Side-chain preferences of an antibody Fv against an Enterobacterales immunity protein

The target is an immunity protein from Enterobacterales: MSIMEKIIQNETVEDVLLAFTPNTAYQGIERMYVRYRFNIVSNRELLFTYQRLIKEAKLAEDEKGHTLKGPNWKEPKFVTDKKYGVE

The starting binder is an antibody Fv: VH: EVQLVQSGAEVKKPGESLKISCKGSGYTFTDYIIGWVRQMPGKGLEWMGIIYPEDSLERYSPSFQGQVTISADKSITTAYLQWSSLKASDTAMYYCARSRSFSLIIARHWGQGTLVTVSS VL: DIVMTQTPLSSPVTLGQPASISCRSSQSLVYNDEYTLLYWLQQRPGQPPRLLIYEASNRFSGVPDRFSGSGAGTDFTLKISRVEAEDVGVYYCMQGLKEPETFGGGTKVEIK

Modelled complex:
Amino acid sequence: MSIMEKIIQNETVEDVLLAFTPNTAYQGIERMYVRYRFNIVSNRELLFTYQRLIKEAKLAEDEKGHTLKGPNWKEPKFVTDKKYGVE
Amino acid sequence: EVQLVQSGAEVKKPGESLKISCKGSGYTFTDYIIGWVRQMPGKGLEWMGIIYPEDSLERYSPSFQGQVTISADKSITTAYLQWSSLKASDTAMYYCARSRSFSLIIARHWGQGTLVTVSS
Amino acid sequence: DIVMTQTPLSSPVTLGQPASISCRSSQSLVYNDEYTLLYWLQQRPGQPPRLLIYEASNRFSGVPDRFSGSGAGTDFTLKISRVEAEDVGVYYCMQGLKEPETFGGGTKVEIK
């Protein structure tokens, strides 16, 4: 099981989005959920969590639709704790 | 400017194969999904399926699973919808649309449509 | 599948007069007690659909303020306060709550 698959399976949708969508396209993370936890996509949880994080200023988008850290962004605990050994 | 340009109208007979195209321009093609929508004559709209051009991951609406194939060639920024054996009931207008999301709920850019007519 | 039912099928309207289009869903479209996943699209003659209203009541960018959406739960309305010639076309409601997304049958707005 890849590190990404372990993260998708074990961490909250919010924390995954906060950790990975800055510097990538939203659809890049959506693809991983389609592969590993499709119910999160089909029940709209992924999309509406992402939109909520934008509304809460934890994430932001530039004019081209790229995701950025928002003013209220906070590093997820699994990243701070290096739970999976990733930087 | 973002554009989705579809291939021209097709007149076909039952049993023939067909592949129609949707060429995207004005954006990074692999950053968005492409979906296909069917509109039968005088009827509403139906989602057929989607593709992620980056790795060609595809998902189909249940009623279209096994009925069509969606594909993409990211080197020429083009998505495709194809049939191995057309039926008269495939007569419809077919649209491609670009979205950030699997569901295409917020699709803002649509192709002009490709009319497919299947009759003997 | 969530069934979306639109009325009327056709709405002939005098220029400058209001139009009202109804949509009913077979189940509530409320997500997480927070979002109402109902969308309105316009399809002008010979053109692809375009988004007018998202989440029941929010106008999409570039949509004139003569268009308004309302409703909650299972009953929704699109209103055009003063119909213009460019508003001729077919209007669809769509639900985004469950896969597959499903559309209403459409309401044709035309000038009489």
């Amino acid at each position: 099981m890849s590190i990404m698959e372990k993260i998708i399976q074990n961490e909250t949708v919010e924390d995954v989005l906060l950790a990975f969508t800055p510097n990538t396209a939203y659809q890049g993370i959506e693809r991983m959920y389609v592969r590993y936890r499709f119910n999160i996509v089909s029940n709209r949880e992924l999309l509406f969590t992402y939109q909520r994080l934008i509304k809460e200023a934890k994430l932001a988008e530039d004019e081209k639709g790229h995701t950025l850290k928002g003013p209220n962004w906070k590093e997820p605990k699994f990243v701070t704790d290096k739970k999976y050994g990733v930087e | 400017e973002v554009q989705l340009v579809q291939s021209g109208a097709e007149v076909k007979k039952p049993g023939e194969s067909l592949k129609i195209s949707c060429k995207g321009s004005g954006y990074t093609f692999t950053d968005y999904i492409i979906g296909w929508v069917r509109q039968m004559p005088g009827k509403g709209l139906e989602w057929m399926g989607i593709i992620y051009p980056e790795d060609s991951l595809e998902r189909y609406s249940p009623s279209f699973q096994g009925q069509v194939t969606i594909s993409a060639d990211k080197s020429i920024t083009t998505a495709y919808l194809q049939w191995s054996s057309l039926k008269a009931s495939d007569t419809a207008m077919y649209y491609c649309a670009r979205s950030r999301s699997f569901s295409l709920i917020i699709a803002r850019h649509w192709g002009q449509g490709t009319l497919v007519t299947v009759s003997s | 599948d969530i069934v979306m039912t639109q009325t009327p099928l056709s709405s002939p309207v005098t220029l400058g007069q209001p139009a009202s289009i109804s949509c009913r869903s077979s189940q509530s479209l409320v997500y997480n007690d927070e979002y109402t996943l109902l969308y309105w699209l316009q399809q002008r003659p010979g053109q692809p659909p375009r988004l007018l209203i998202y989440e029941a009541s929010n106008r999409f960018s570039g949509v004139p303020d003569r268009f308004s959406g309302s409703g909650a739960g299972t009953d929704f309305t699109l209103k055009i306060s003063r119909v213009e010639a460019e508003d001729v076309g077919v209007y669809y409601c769509m639900q985004g709550l469950k896969e597959p997304e499903t559309f209403g049958g459409g309401t044709k707005v035309e000038i009489k």

The site is largely helical. The VH domain meets the target's charged Glu30, Arg31 and Arg35 and a hydrophobic patch of Val34, Phe38 and Val41, while the VL domain surrounds Arg44 and Phe48. Binder residues carry the prefix VH or VL and are numbered sequentially along each chain; unprefixed residues belong to the target. All structures and binding outcomes here are computed predictions, not experimental measurements. Each design is built on and compared with the best so far, called the reference.

The first design combines VH D55K, VH R59S and VL Y31W. VH Asp55 forms salt bridges with target Arg31 and Arg35, VH Arg59 lies against Val34 and Phe38, and VL Tyr31 against Arg44 and Phe48. The variant is predicted to bind far less strongly. No reliable binding geometry emerges. A lysine facing two arginines suggests repulsion, although any of the swaps could contribute.

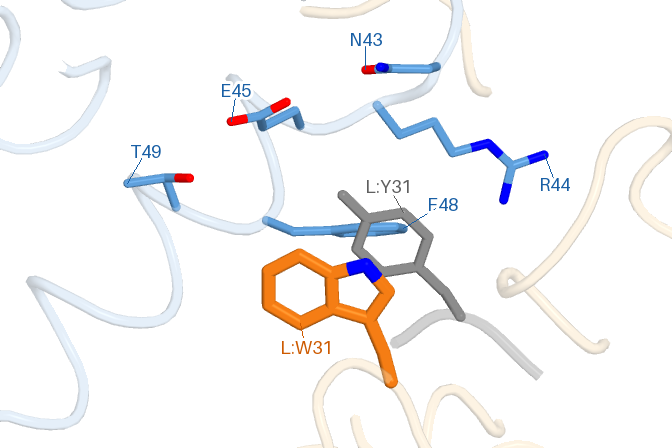
VL Y31W, with the old side chain gray, the new one orange, and target residues including Arg44 and Phe48 blue. Each close-up shows one of several predicted models, with close polar atoms joined by dashes; the description keeps to bonds found in a majority of the models.

VH D31S and VH R100L replace an aspartate touching target Ala25 and an arginine that rests on Tyr26 and pairs with Glu61. The binder is predicted to underperform the reference. The serine only grazes Gln27 and the leucine finds no lasting contact, so the lost salt bridge is one likely cost.

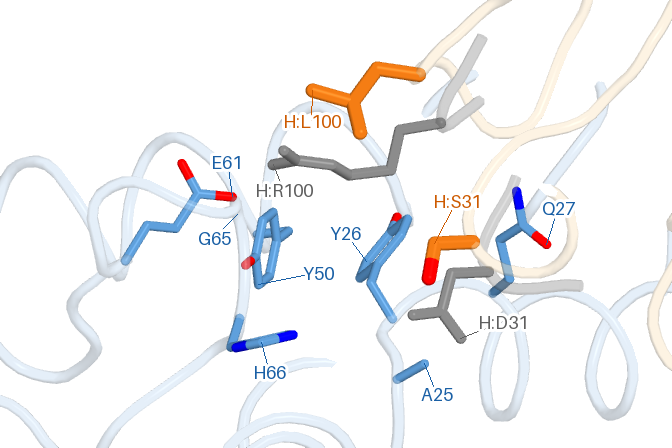
VH R100L and VH D31S near target Ala25, Tyr26, Gln27 and Glu61.

VH S101G comes with VL N32D and VL P100Q. Of the old residues, only VH Ser101 reaches the target, brushing Tyr26, Glu30 and Leu47. The modelled interface is about as stable as before. The glycine skims Glu30, and new VL contacts with Ser42 and Arg44 may offset the packing lost between VH Arg59 and Val34. The swaps are not kept.

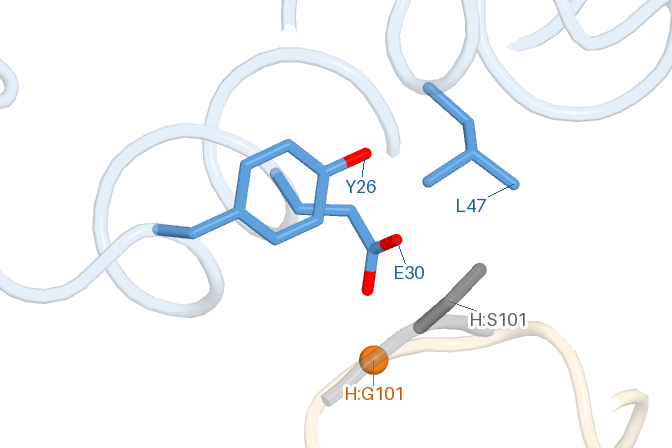
VH S101G beside target Tyr26, Glu30 and Leu47.

VH I105Q and VL E99F alter two residues in faint contact with target Arg44, the glutamate also skirting Phe38 and Ser42. This variant is expected to bind more strongly and becomes the reference. VL Phe99 settles against Ser42, VH Gln105 grazes Leu47, and VH Arg59 gains a hydrogen bond to the Val34 backbone. An aromatic ring may suit the edge of the hydrophobic patch better than a charge, but neither swap is tested alone.

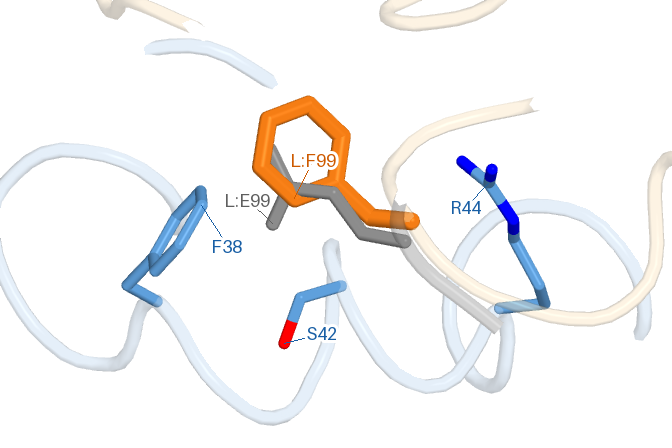
VL E99F with target Phe38, Ser42 and Arg44.

VH E54R reverses the charge of a residue lying against target Arg31. The binder is predicted to perform like the reference, which keeps its glutamate. The arginine still packs there despite the like charges, while VH Asp55 loses its own packing with Arg31. Charge at VH position 54 appears to matter little.

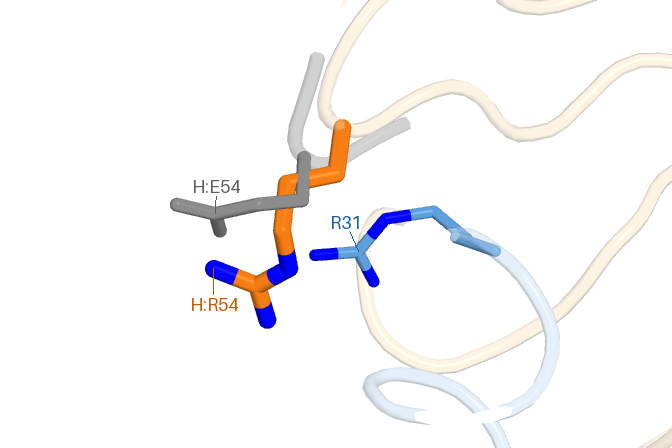
VH E54R next to target Arg31.

The next design pairs VH Y52H with VL Y31A. VH Tyr52 hydrogen-bonds to target Glu30 and also touches Gln27, Arg31 and Val34, while VL Tyr31 rests on Phe48. The modelled interface is less stable. The histidine engages only Arg31, the alanine still reaches Phe48, and the salt bridge from VH Arg100 to Glu61 disappears. The smaller side chains may cover the site less well.

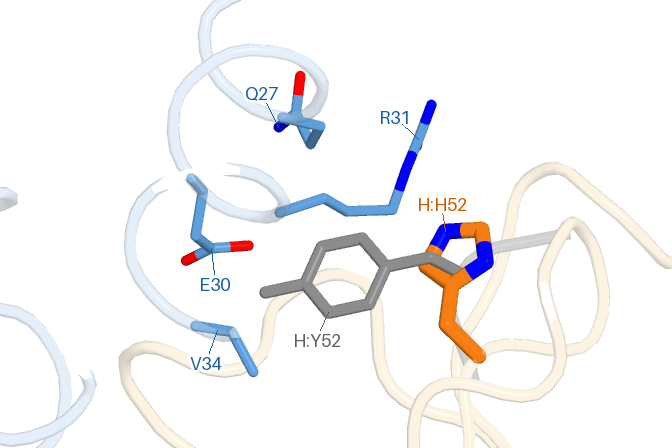
VH Y52H among target Gln27, Glu30, Arg31 and Val34.

VH Y52K changes the same tyrosine, while VH F102L removes a ring that lies on target Glu30, Phe38 and Val41. The variant is predicted to bind far less strongly. Its position on the target is too uncertain to assign contacts, but losing two central aromatic rings could remove much of the interface's core.

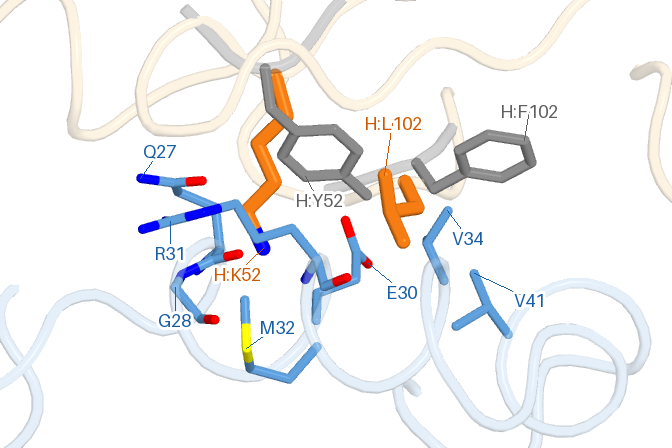
VH Y52K and VH F102L, laid onto the reference pose, near target Glu30, Arg31, Val34 and Val41.

VH S101T adds a methyl group to a serine that now packs against target Tyr26. The binder is predicted to outperform the reference, and the swap is carried forward. Threonine keeps that contact and VH Tyr52 loses its packing with Glu30, so the contacts do not explain the gain. The branched side chain may steady the loop.

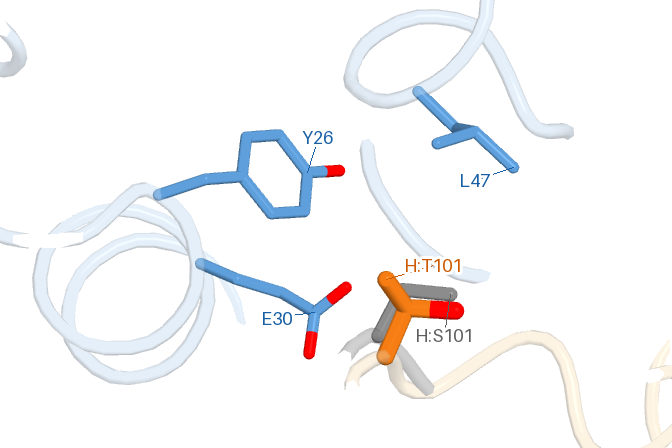
VH S101T beside target Tyr26, Glu30 and Leu47.

VH Y52F and VH R59E change residues that hydrogen-bond to target Glu30 and the Val34 backbone, respectively. The interface is expected to be far less stable. Both bonds vanish, although the phenylalanine still covers Arg31 and Val34 and the glutamate touches Phe38. Packing alone seems insufficient here, though the two losses cannot be separated.

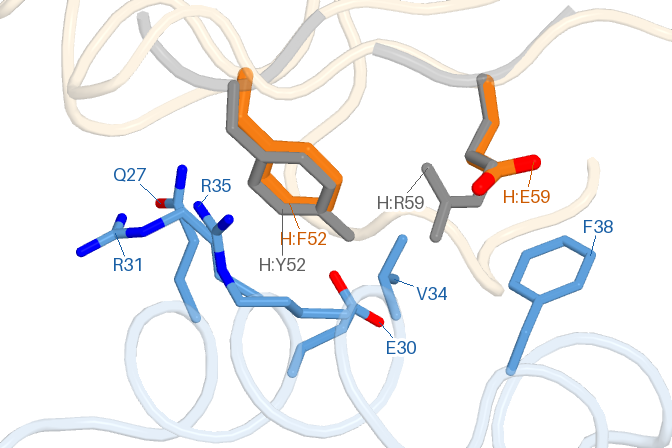
VH Y52F and VH R59E facing target Glu30, Arg31, Val34 and Phe38.

Another design joins VH D55L, VH F102W and VH S103N. The aspartate pairs with target Arg31 and Arg35, the phenylalanine sits on the hydrophobic patch, and the serine brushes Arg44 and Leu47. The variant is expected to bind far less strongly. The tryptophan adds contact with Val34 and the asparagine hydrogen-bonds to Arg44, but the leucine forfeits both salt bridges. That loss, or the bulk of tryptophan, may outweigh the additions.

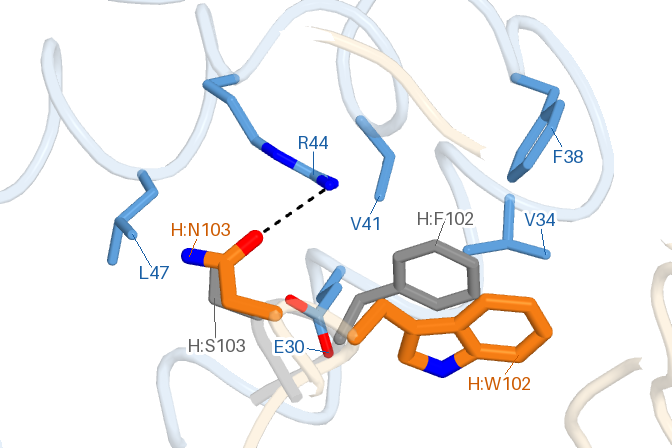
VH F102W and VH S103N with target Val34, Phe38, Val41, Arg44 and Leu47.

VL Y35M, VL L97Y and VL F99N are made together. The old tyrosine touches target Phe48 and hydrogen-bonds to Lys55, the leucine skims Ser42 and Arg44, and the phenylalanine lies on Phe38 and Ser42. The binder is predicted to fall short of the reference. The methionine retains Phe48 and the new tyrosine stays peripheral, but the asparagine misses Phe38, and target Lys55 loses both the hydrogen bond and its salt bridge with VL Glu34. Any of these losses may contribute.

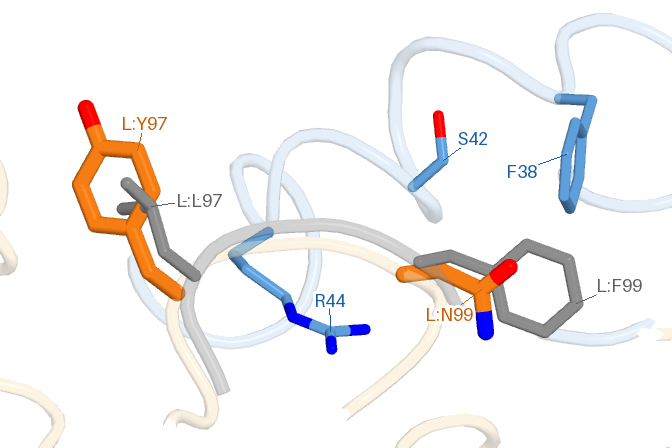
VL F99N and VL L97Y near target Phe38, Ser42 and Arg44.

VH F102Y adds a hydroxyl to the ring contacting target Glu30, Phe38 and Val41. The modelled interface is less stable. Tyrosine keeps the backbone hydrogen bond to Glu30 but packs only against Phe38 and Val41. A polar group is presumably costly to bury in this nonpolar patch.

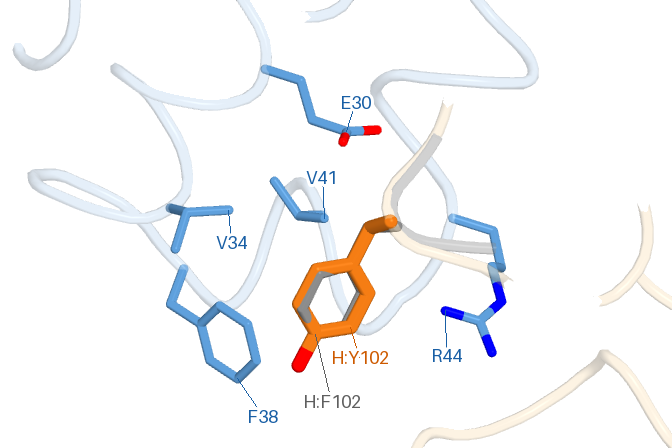
VH F102Y among target Glu30, Val34, Phe38 and Val41.

VH Y52H now appears alone, replacing the tyrosine that bonds to target Glu30 and covers Arg31 and Val34. The variant is predicted to bind far less strongly. Histidine bonds to Arg31 instead and leaves Val34, while VH Asp55 and VH Leu57 lose packing with Arg31 and Arg35, respectively. The shorter side chain apparently cannot span this stretch of helix.

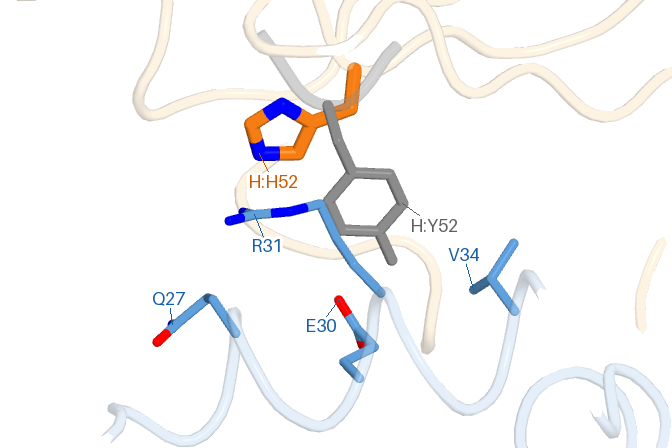
VH Y52H with target Gln27, Glu30, Arg31 and Val34.

VH Y52Q puts a flexible amide in place of that same Glu30-bonded ring. The binder is predicted to underperform the reference by a wide margin. Glutamine touches only Arg31, VH Asp55 loses its salt bridge to that arginine, and VH Phe102 leaves Phe38. New hydrogen bonds from VH Ser103 to Tyr26 and Glu30 do not compensate, suggesting that the tyrosine also helps position its neighbours.

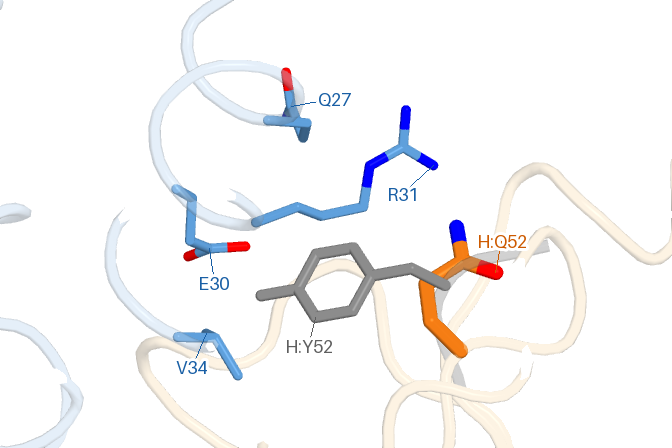
VH Y52Q facing target Gln27, Glu30, Arg31 and Val34.

VH D31M replaces an aspartate that only grazes target Gln27 in the reference. The interface is expected to be about as stable as before, and the swap is not kept. Methionine lightly touches Ala25 and Gln27, and the salt bridge from VL Glu34 to Lys55 lapses. This edge position seems tolerant.

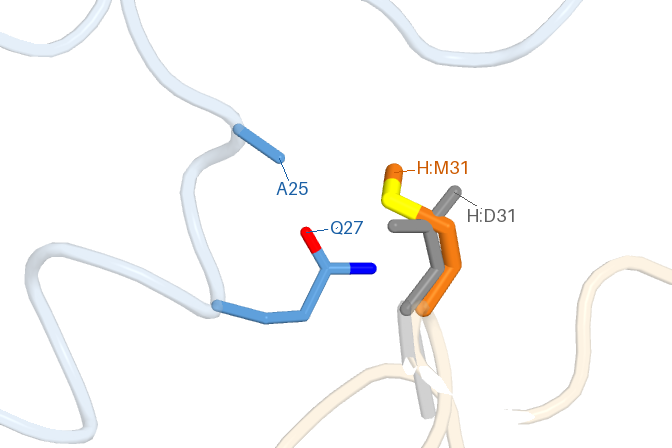
VH D31M beside target Ala25 and Gln27.

Among VH I33T, VH T101G and VL N32D, only the second changes a residue in steady contact, the threonine on target Tyr26. The variant is expected to bind less strongly. Glycine merely skims Glu30, and the other new residues find no regular partner. This agrees with the earlier preference for VH Thr101, although the accompanying swaps could act indirectly.

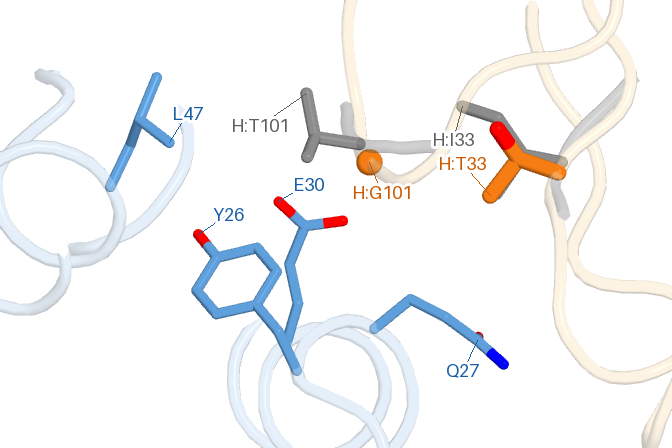
VH T101G and VH I33T near target Tyr26, Gln27, Glu30 and Leu47.

VH R100K is combined with VL P100Q and the reversion VH Q105I. The arginine now only brushes target Gln27, Glu61 and Gly65, and the other two residues lack steady contacts. The binder is predicted to outperform the reference and replaces it. VH Lys100 rests on Tyr26 and pairs with Glu61, while VH Thr30 and VH Asp31 gain hydrogen bonds to Gln27 and His66. Packing is lost between VH Arg59 and Phe38 and between VH Phe102 and Glu30. As the only new residue in steady contact, lysine is a plausible contributor, but its effect is not isolated.

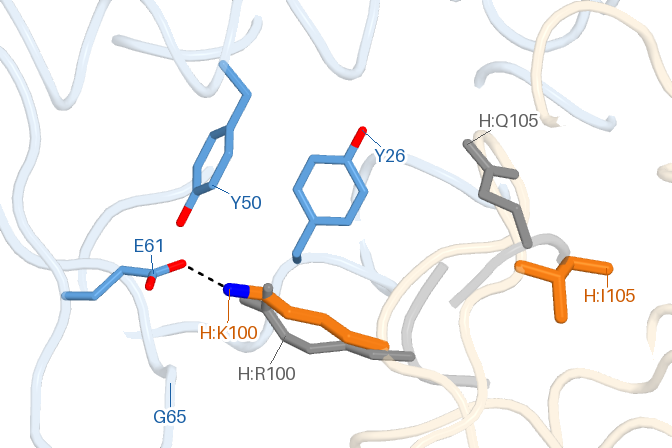
VH R100K and VH Q105I with target Tyr26, Tyr50, Glu61 and Gly65.

This design is the best overall and is predicted to bind far better than the start, with a confidently modelled interface. It carries VH R100K, VH S101T, VL E99F and VL P100Q: VH: EVQLVQSGAEVKKPGESLKISCKGSGYTFTDYIIGWVRQMPGKGLEWMGIIYPEDSLERYSPSFQGQVTISADKSITTAYLQWSSLKASDTAMYYCARSKTFSLIIARHWGQGTLVTVSS VL: DIVMTQTPLSSPVTLGQPASISCRSSQSLVYNDEYTLLYWLQQRPGQPPRLLIYEASNRFSGVPDRFSGSGAGTDFTLKISRVEAEDVGVYYCMQGLKFQETFGGGTKVEIK

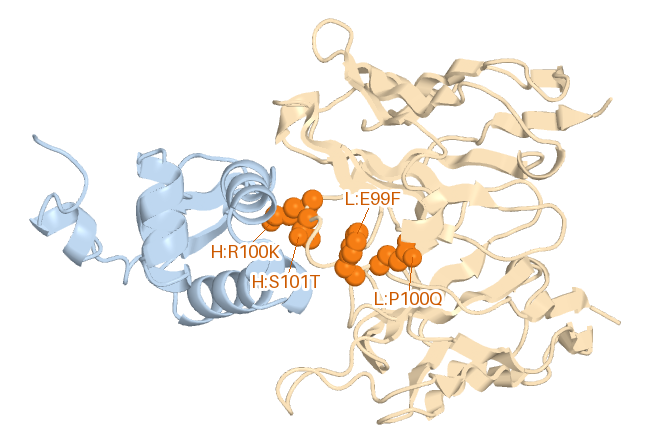
The final complex, with the target pale blue, the binder pale orange, and side chains that differ from the start as orange spheres.

The predictions favor an interface built on two aromatic residues. VH position 52 wants tyrosine, whose ring covers target Arg31 and Val34 while its hydroxyl reaches Glu30. VH position 102 wants phenylalanine against Val34, Phe38 and Val41. Around them, the favored design has aspartate at VH 55 facing Arg31 and Arg35, arginine at VH 59 bonding to the Val34 backbone, lysine at VH 100 pairing with Glu61, and threonine at VH 101 on Tyr26, the only gain shown by a single swap. VL Tyr31 and VL Tyr35 cover Phe48, VL Phe99 meets Phe38, and VL Glu101 and the nearby backbone hold Arg44.

The predictions argue directly against histidine or glutamine at VH 52 and tyrosine at VH 102. On the weaker evidence of combined swaps, they also discourage other replacements of those rings, removing the acid at VH 55 or the positive charge at VH 59 or VH 100, and stripping the VL aromatics. VH positions 31 and 54 appear to leave more room for variation.